# Binding the strands and loop of a FeoA-like domain

The binder covers a patch of β-strands, an adjoining loop and a few helical residues on the ferrous iron transporter FeoA-like domain-containing protein from Anaerotignum. All structures and effects on binding described here come from computational prediction, not laboratory measurement.

Target sequence: MEGSMLLSEVPLGQSCQVVESHLLRLLDLGFCEESQVVPLYTCPWGGTRLYHVKQTRIALRDSDAAQIQVKAVE

Starting minibinder, 93 residues: SLNEEKEEVKVLIEVEDVEKNTEKMLKKIDKIKDKKLRKKLKKEVKKLAKEIIDDMKEQKKEKGEDTVVIPFSDLLAFWNLMRYVVELIKAAN

Computed backbone of the complex, before any changes:
């Protein structure tokens, strides 16, 4: 049984893999099933983080990142 | 490297978010007692915010998309200014 969490909950620098992502705009940005994602930076005042996915960097609001289920990658 | 100079970031955030954070930053800067530092920081914040906001608005107008592309260095510079202002206010306490 694999544990899952929300992308918004992943600690900075920790690699994760998308398990479920349903919003078309997030899929278009590369947040698709099996995509590896790493949160890189947090906006100092919160609410937004920068993510590395599919060789690009994408800034997402935490509310958008919370729509993406991921699992830890070792 | 040349790849780092071309590095861009896609942003799925609102112009209003950048505008609100800019206003909050300017208000926090007004609390800084050092007049020269206060003026310098306000100038830097206004200049960078204008560049980012104008670019975001132009792209959204031209493309009709929620996602804009800005230089990675601009995003980092803006967030580093936000961090610096917070640290200055904390140090004053």
């Amino acid at each position: 049984m694999e544990g899952s969490m929300l992308l918004s909950e992943v600690p900075l620098g920790q690699s994760c893999q998308v398990v479920e992502s349903h919003l078309l705009r997030l899929l278009d940005l590369g947040f698709c099933e099996e995509s590896q994602v790493v949160p890189l930076y947090t906006c100092p005042w919160g609410g937004t983080r920068l993510y590395h996915v599919k060789q690009t960097r994408i800034a997402l609001r935490d509310s958008d990142a919370a729509q993406i289920q991921v699992k830890a990658v070792e | 490297s040349l790849n780092e100079e071309k590095e861009e970031v896609k942003v799925l955030i609102e112009v209003e978010d950048v505008e609100k954070n800019t206003e909050k930053m300017l208000k926090k800067i007004d609390k800084i007692k050092d007049k020269k530092l206060r003026k310098k920081l306000k100038k830097e914040v206004k200049k960078l915010a204008k560049e980012i906001i104008d670019d975001m608005k132009e792209q959204k107008k031209e493309k009709g998309e929620d996602t804009v592309v800005i230089p990675f260095s601009d995003l980092l510079a803006f967030w580093n200014l936000m961090r610096y202002v917070v640290e200055l206010i904390k140090a004053a306490n």

Each trial modifies, and is compared with, the best design so far. Residues belong to the binder unless identified as the target's.

## Around the target's Trp45 loop

The first trial puts phenylalanine in place of Ile13, alanine in place of Lys28 and isoleucine in place of Val86. I'd call this a predicted winner for binding. Phe13, in a loop, rests against target Thr48 and Ala59, which isoleucine only grazed, while Ile86 reaches target Pro44 as well as Trp45. Ala28 largely withdraws from that tryptophan. Fuller hydrophobic packing may explain the gain, though no replacement is isolated. All three carry forward.

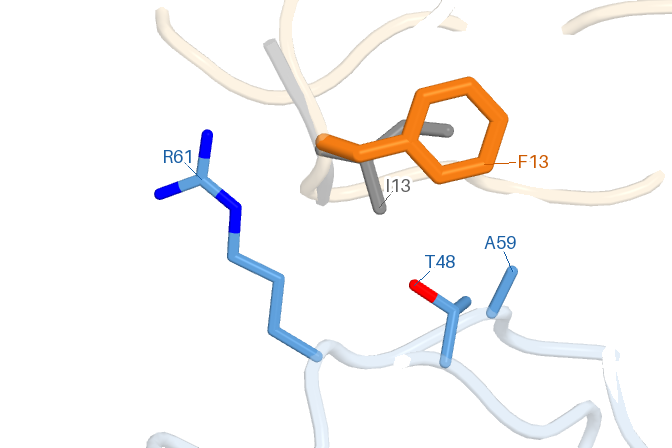
Phenylalanine (orange, new) in place of Ile13 (gray, old), beside target Thr48, Ala59 and Arg61 (blue). Throughout, dashed lines are the polar contacts of just the one model drawn; only those that persist from model to model count as bonds in the text.

Tyrosine in place of Asn21, with threonine in place of Met25, appears to improve predicted binding. Both helix 2 positions previously skimmed the target loop. Tyr21 now lies against target Cys43 and Trp45 and hydrogen-bonds to target Thr48, while Thr25 hydrogen-bonds to target Trp45. This loop seems to suit packing combined with polar bonds, and both replacements are kept.

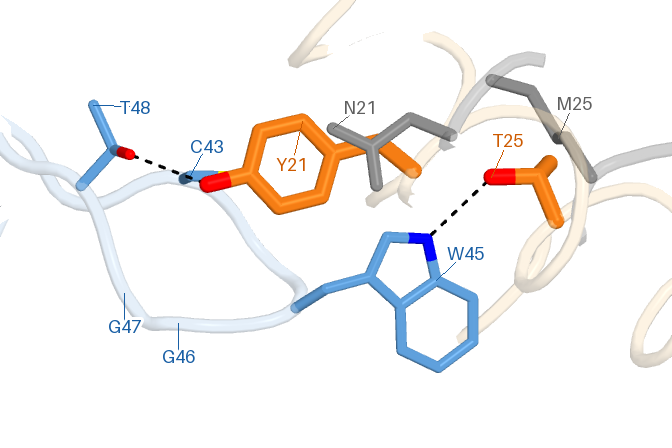
Tyrosine in place of Asn21 and threonine in place of Met25, near target Cys43, Trp45 and Thr48.

Tyrosine in place of Trp79, with valine in place of Met82, may render the binder far less potent, according to the prediction. From helix 4, Trp79 spans target Tyr41 through Pro44 and Thr48 through Leu50. Tyrosine loses the latter stretch and target Thr42, and Val82 misses target Cys43. The smaller side chains probably underfill this surface, and neither is kept.

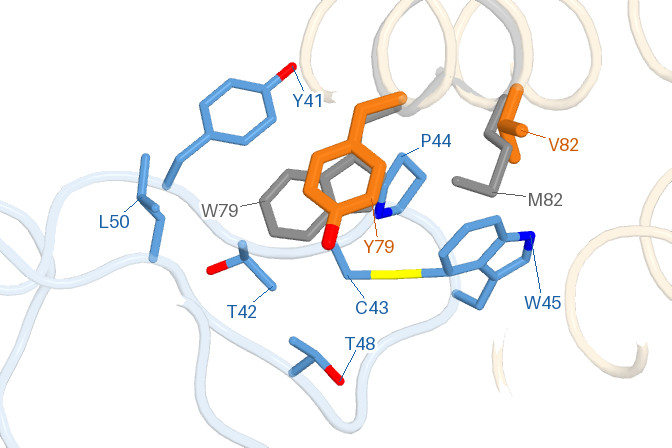
Tyrosine in place of Trp79 and valine in place of Met82, near target Tyr41, Cys43 and Pro44.

## The target's Ala59 strand and neighbouring loop

For predicted binding, methionine in place of Leu12 with proline in place of Leu75 is strongly detrimental. Met12 preserves leucine's contacts and adds target Leu26 and Asp64, whereas Pro75 loses a light touch on target Leu50 and Ala59. Proline lacks a backbone amide hydrogen and may distort helix 4. The pair is dropped.

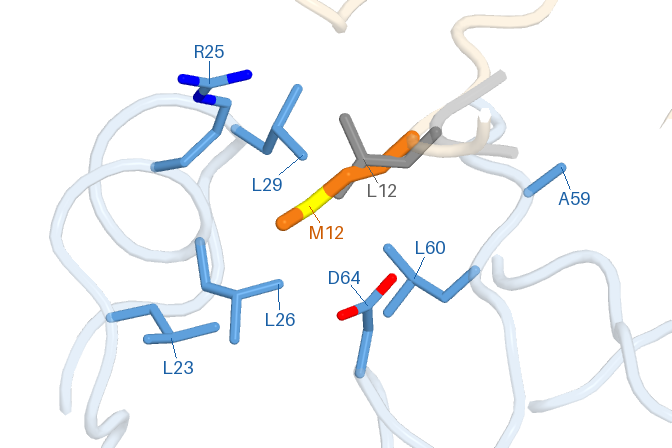
Methionine in place of Leu12, among target Arg25, Leu26, Leu29 and Leu60.

I'd call valine in place of Phe13, with lysine in place of Met82, a heavy loser in predicted binding. Val13 trades target Thr48 and Ala59 for Trp45 and Arg61, and Lys82 scarcely meets the loop that methionine covered. Tyr21 also loses its bond to target Thr48. A charged side chain may fit this largely nonpolar patch poorly; neither replacement survives.

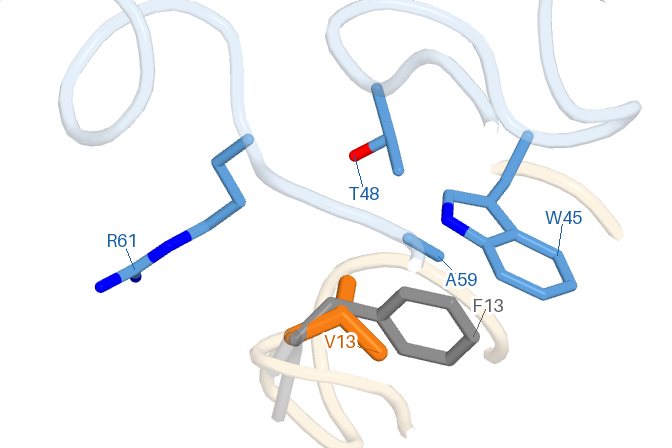
Valine in place of Phe13, near target Trp45, Thr48, Ala59 and Arg61.

Aspartate in place of Glu14, with threonine in place of Ile86, appears to impair modelled binding severely. Asp14 turns a marginal contact with target Arg61 into a salt bridge, but the smaller, polar Thr86 gives up packing against target Pro44 and Trp45. That loss plausibly outweighs the bridge, and both are discarded.

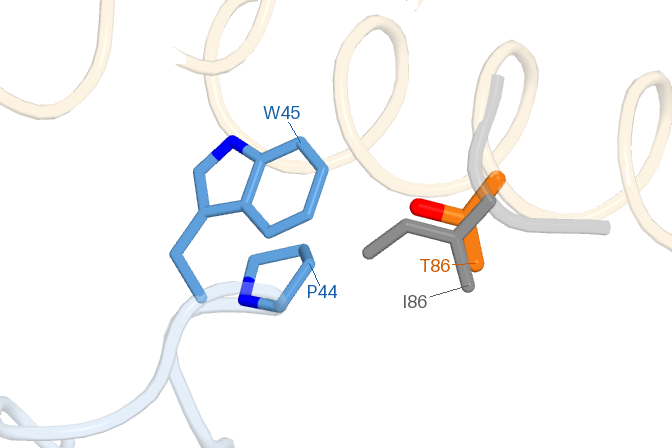
Threonine in place of Ile86, beside target Pro44 and Trp45.

Glutamine in place of Asp17, valine in place of Trp79 and leucine in place of Ile86 may leave the binder far less potent, as modelled. Neutral Gln17 forfeits the salt bridge to target Arg61, and Val79 retains only target Pro44 from tryptophan's broad footprint. Leu86 keeps isoleucine's partners, making the other two likelier causes. None is retained.

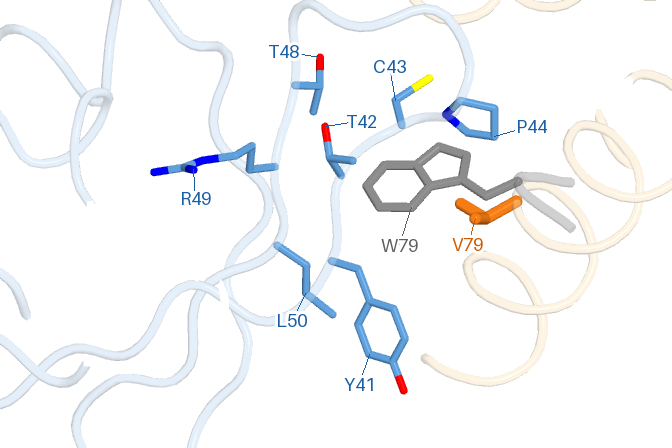
Valine in place of Trp79, facing target Tyr41, Pro44 and Leu50.

## The target's arginines and the periphery

As far as predicted binding goes, aspartate in place of Glu65 with glutamine in place of Phe72 is beneficial. Gln72 gives up phenylalanine's contact with target Leu50 but stays against target Arg57 and adds a hydrogen bond to it. Position 65 has no stable target contact either way, so the amide's pairing with arginine is the likelier, though unisolated, explanation. Both carry forward.

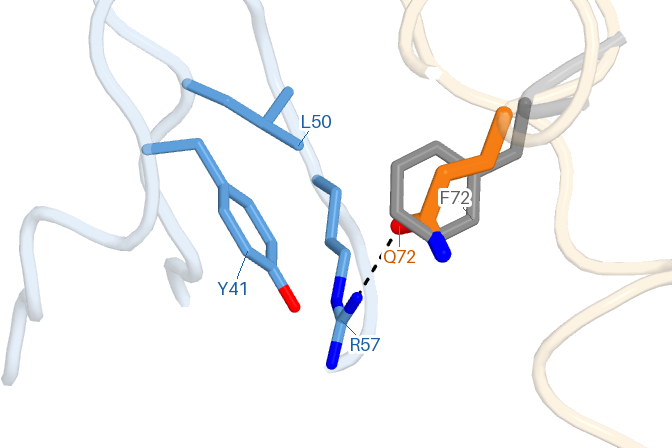
Glutamine in place of Phe72, near target Tyr41, Leu50 and Arg57.

I'd call aspartate in place of Glu14, with tryptophan in place of Phe78, neutral for predicted binding. Asp14 again bridges to target Arg61, and neither ring at position 78 steadily engages the target. The extra bridge may add little because Asp17 already pairs with that arginine. The best design so far stands.

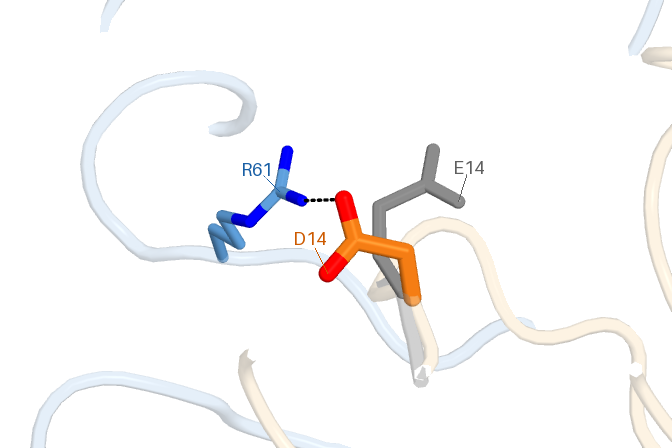
Aspartate in place of Glu14, beside target Arg61.

Asparagine in place of Lys20, with isoleucine in place of Val69, appears to have essentially no effect on computed binding. Neither position makes lasting contact with the target before or after, which fits the result. Neither replacement is adopted.

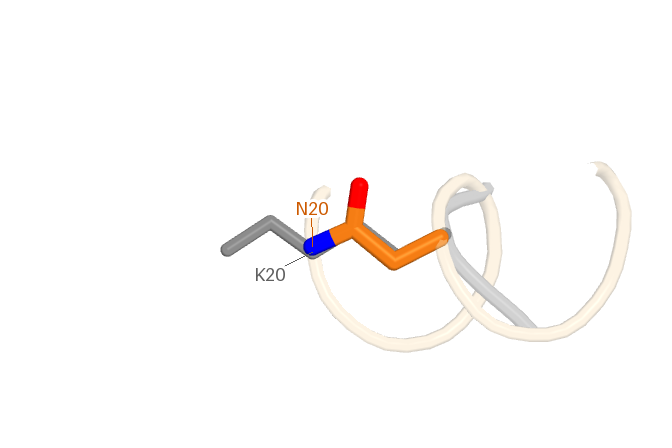
Asparagine in place of Lys20, with no target residue near enough to draw.

## Where helix 4 meets the target

Valine in place of Glu7, phenylalanine in place of Leu76 and leucine in place of Trp79 may make the binder much less potent, by prediction. Val7 abandons the salt bridge to target Arg57, and Leu79 reaches only target Tyr41 and Cys43. Phe76 gains target Leu50, apparently too little to compensate, and the set is rejected.

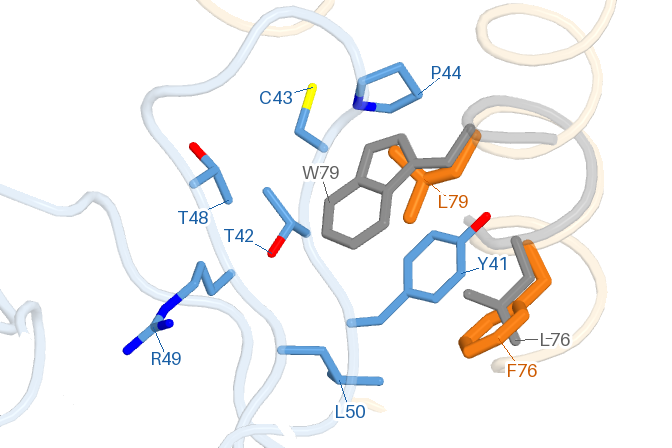
Leucine in place of Trp79 and phenylalanine in place of Leu76, near target Tyr41, Cys43 and Leu50.

For modelled binding, combining aspartate in place of Glu14, leucine in place of Thr25 and glutamine in place of Arg83 is highly detrimental. Leu25 and Gln83 touch the target but lose the hydrogen bonds to its Trp45 and its Thr42 backbone, respectively. Asp14 finds no steady partner this time. Packing seemingly cannot substitute for those bonds, and nothing carries forward.

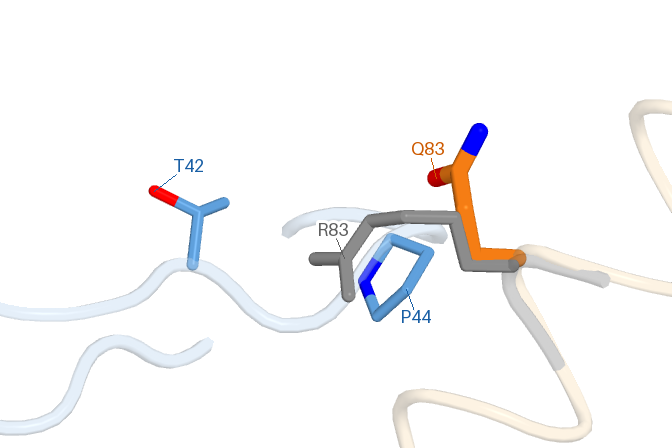
Glutamine in place of Arg83, beside target Thr42 and Pro44.

I'd call aspartate in place of Glu14, with tyrosine in place of Met82, a predicted loser by a wide margin. Asp14 bridges to target Arg61 and Tyr82 still meets target Pro44 and Trp45, yet Tyr21, Thr25 and Ala28 each lose an interaction with that loop. Since Asp14 was tolerated alongside Trp78, the rigid ring may be crowding its neighbours. The pair is set aside.

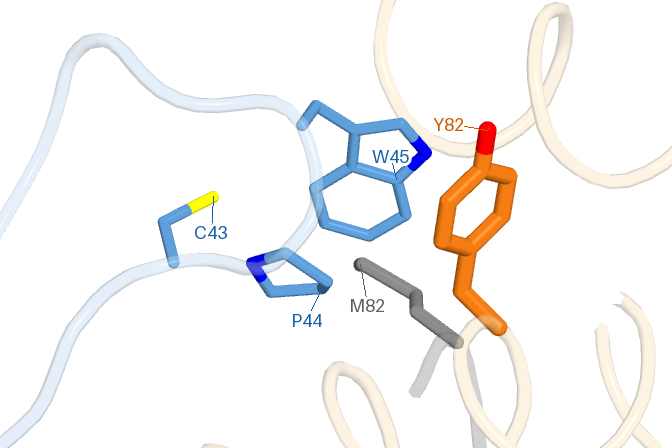
Tyrosine in place of Met82, beside target Cys43, Pro44 and Trp45.

Tyrosine in place of both Phe13 and Trp79, with tryptophan in place of Arg83, appears to weaken predicted binding greatly. Tyr13 adds target Arg61, and Trp83 preserves arginine's contacts. Tyr79 hydrogen-bonds to target Thr48 but leaves target Pro44, Arg49 and Leu50, again suggesting that tryptophan's breadth matters. All three are dropped.

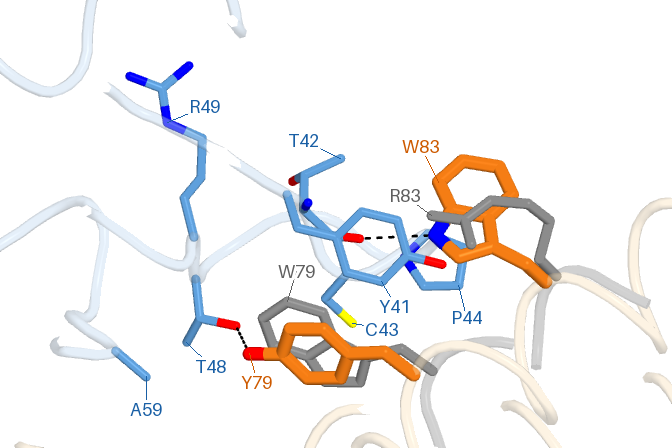
Tyrosine in place of Trp79 and tryptophan in place of Arg83, near target Thr42, Pro44 and Thr48.

## The paired strands and their flanks

Glutamine in place of Lys10, valine in place of Leu12 and threonine in place of Trp79 may render the binder far less potent in the prediction. The original residues supply backbone bonds to target Arg57 and Ala59, along with extensive packing. The variant cannot be placed reliably on the target, so its contacts cannot explain the result. It is discarded.

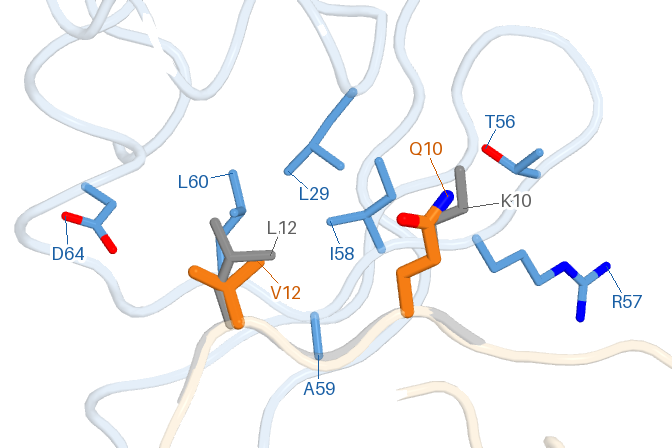
Valine in place of Leu12 and glutamine in place of Lys10, with target Leu29, Arg57 and Ala59.

As for expected binding, lysine in place of Glu8, phenylalanine in place of Glu14 and alanine in place of Tyr21 are together detrimental. Position 8 still only brushes target Arg57, and Phe14 settles against target Arg61. Ala21 surrenders tyrosine's packing and its hydrogen bonds to target Gly46 and Thr48, probably the main cost. None is kept.

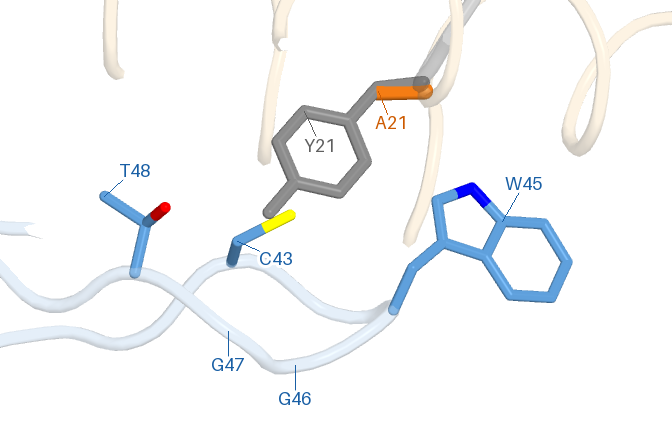
Alanine in place of Tyr21, near target Cys43, Trp45, Gly46 and Thr48.

I'd call alanine in place of Leu12, leucine in place of Tyr21 and glutamine in place of Leu75 a heavily losing combination for computed binding. Ala12 keeps its backbone bond but no longer reaches target Leu29 and Leu60. Leu21 packs without tyrosine's hydrogen bonds, and Gln75 remains marginal. The first two losses may compound one another, and the set is dropped.

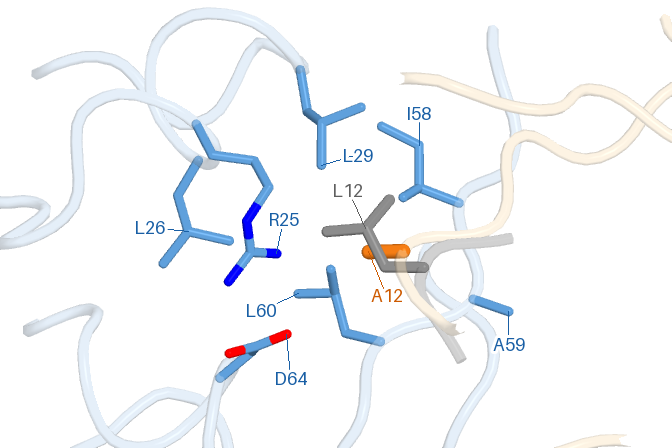
Alanine in place of Leu12, near target Leu29, Ala59 and Leu60.

Methionine in place of both Gln72 and Leu75 appears to impair predicted binding. Met75 meets target Leu50 more fully, but Met72 lies against target Arg57 without glutamine's hydrogen bond, and Leu76 loses target Tyr41. The result is consistent with a polar preference at position 72. Neither replacement is kept.

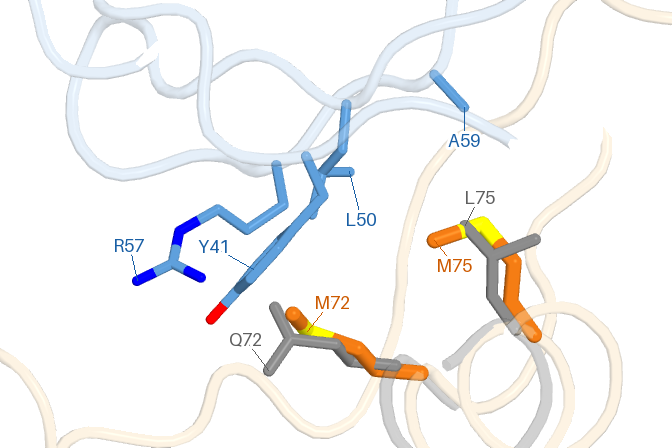
Methionine in place of Gln72 and Leu75, near target Tyr41, Leu50 and Arg57.

## The interface as a whole

The best design overall emerges from the eighth trial and carries Phe13, Tyr21, Thr25, Ala28, Asp65, Gln72 and Ile86. It is predicted to bind far better than the start, with a confidently modelled interface.

Final sequence: SLNEEKEEVKVLFEVEDVEKYTEKTLKAIDKIKDKKLRKKLKKEVKKLAKEIIDDMKEQKKEKGDDTVVIPQSDLLAFWNLMRYVIELIKAAN

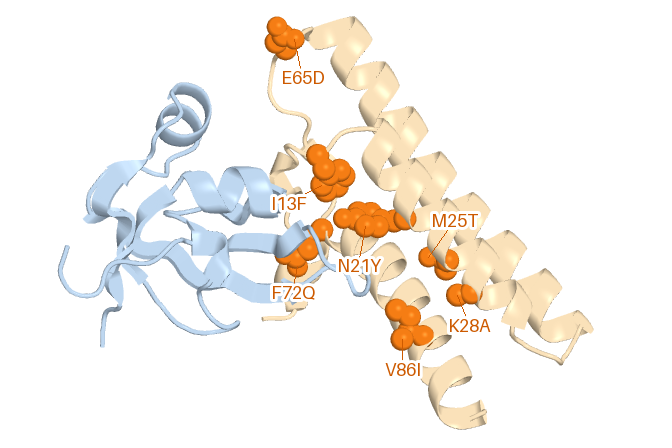
The final complex, with the target pale blue, the binder pale orange and side chains that differ from the start as orange spheres.

The predictions favor a binder that pairs its backbone at positions 10 and 12 with the target's Arg57–Ala59 strand and adds substantial hydrophobic side chains. Leu12 covers target Leu29 and Leu60, Phe13 covers target Thr48 and Ala59, and Trp79 stretches across the target's strands and loop. Flexible Met82 and branched Ile86 suit target Pro44 and Trp45.

Polar groups are favored where they have specific partners: Tyr21 and Thr25 at the target loop, Arg83 at the target's Thr42 backbone, Glu7 and Gln72 at target Arg57, and Asp17 at target Arg61.

Because replacements come in groups, individual preferences remain inferences. The most consistent is to keep Trp79, since every variant lacking it is predicted to bind far worse. The predictions also disfavor shrinking positions 12, 13 or 21, placing a charge or ring at 82, making 86 polar, putting proline in helix 4, and trading the hydrogen bonds at 21, 25, 72 or 83 for packing alone.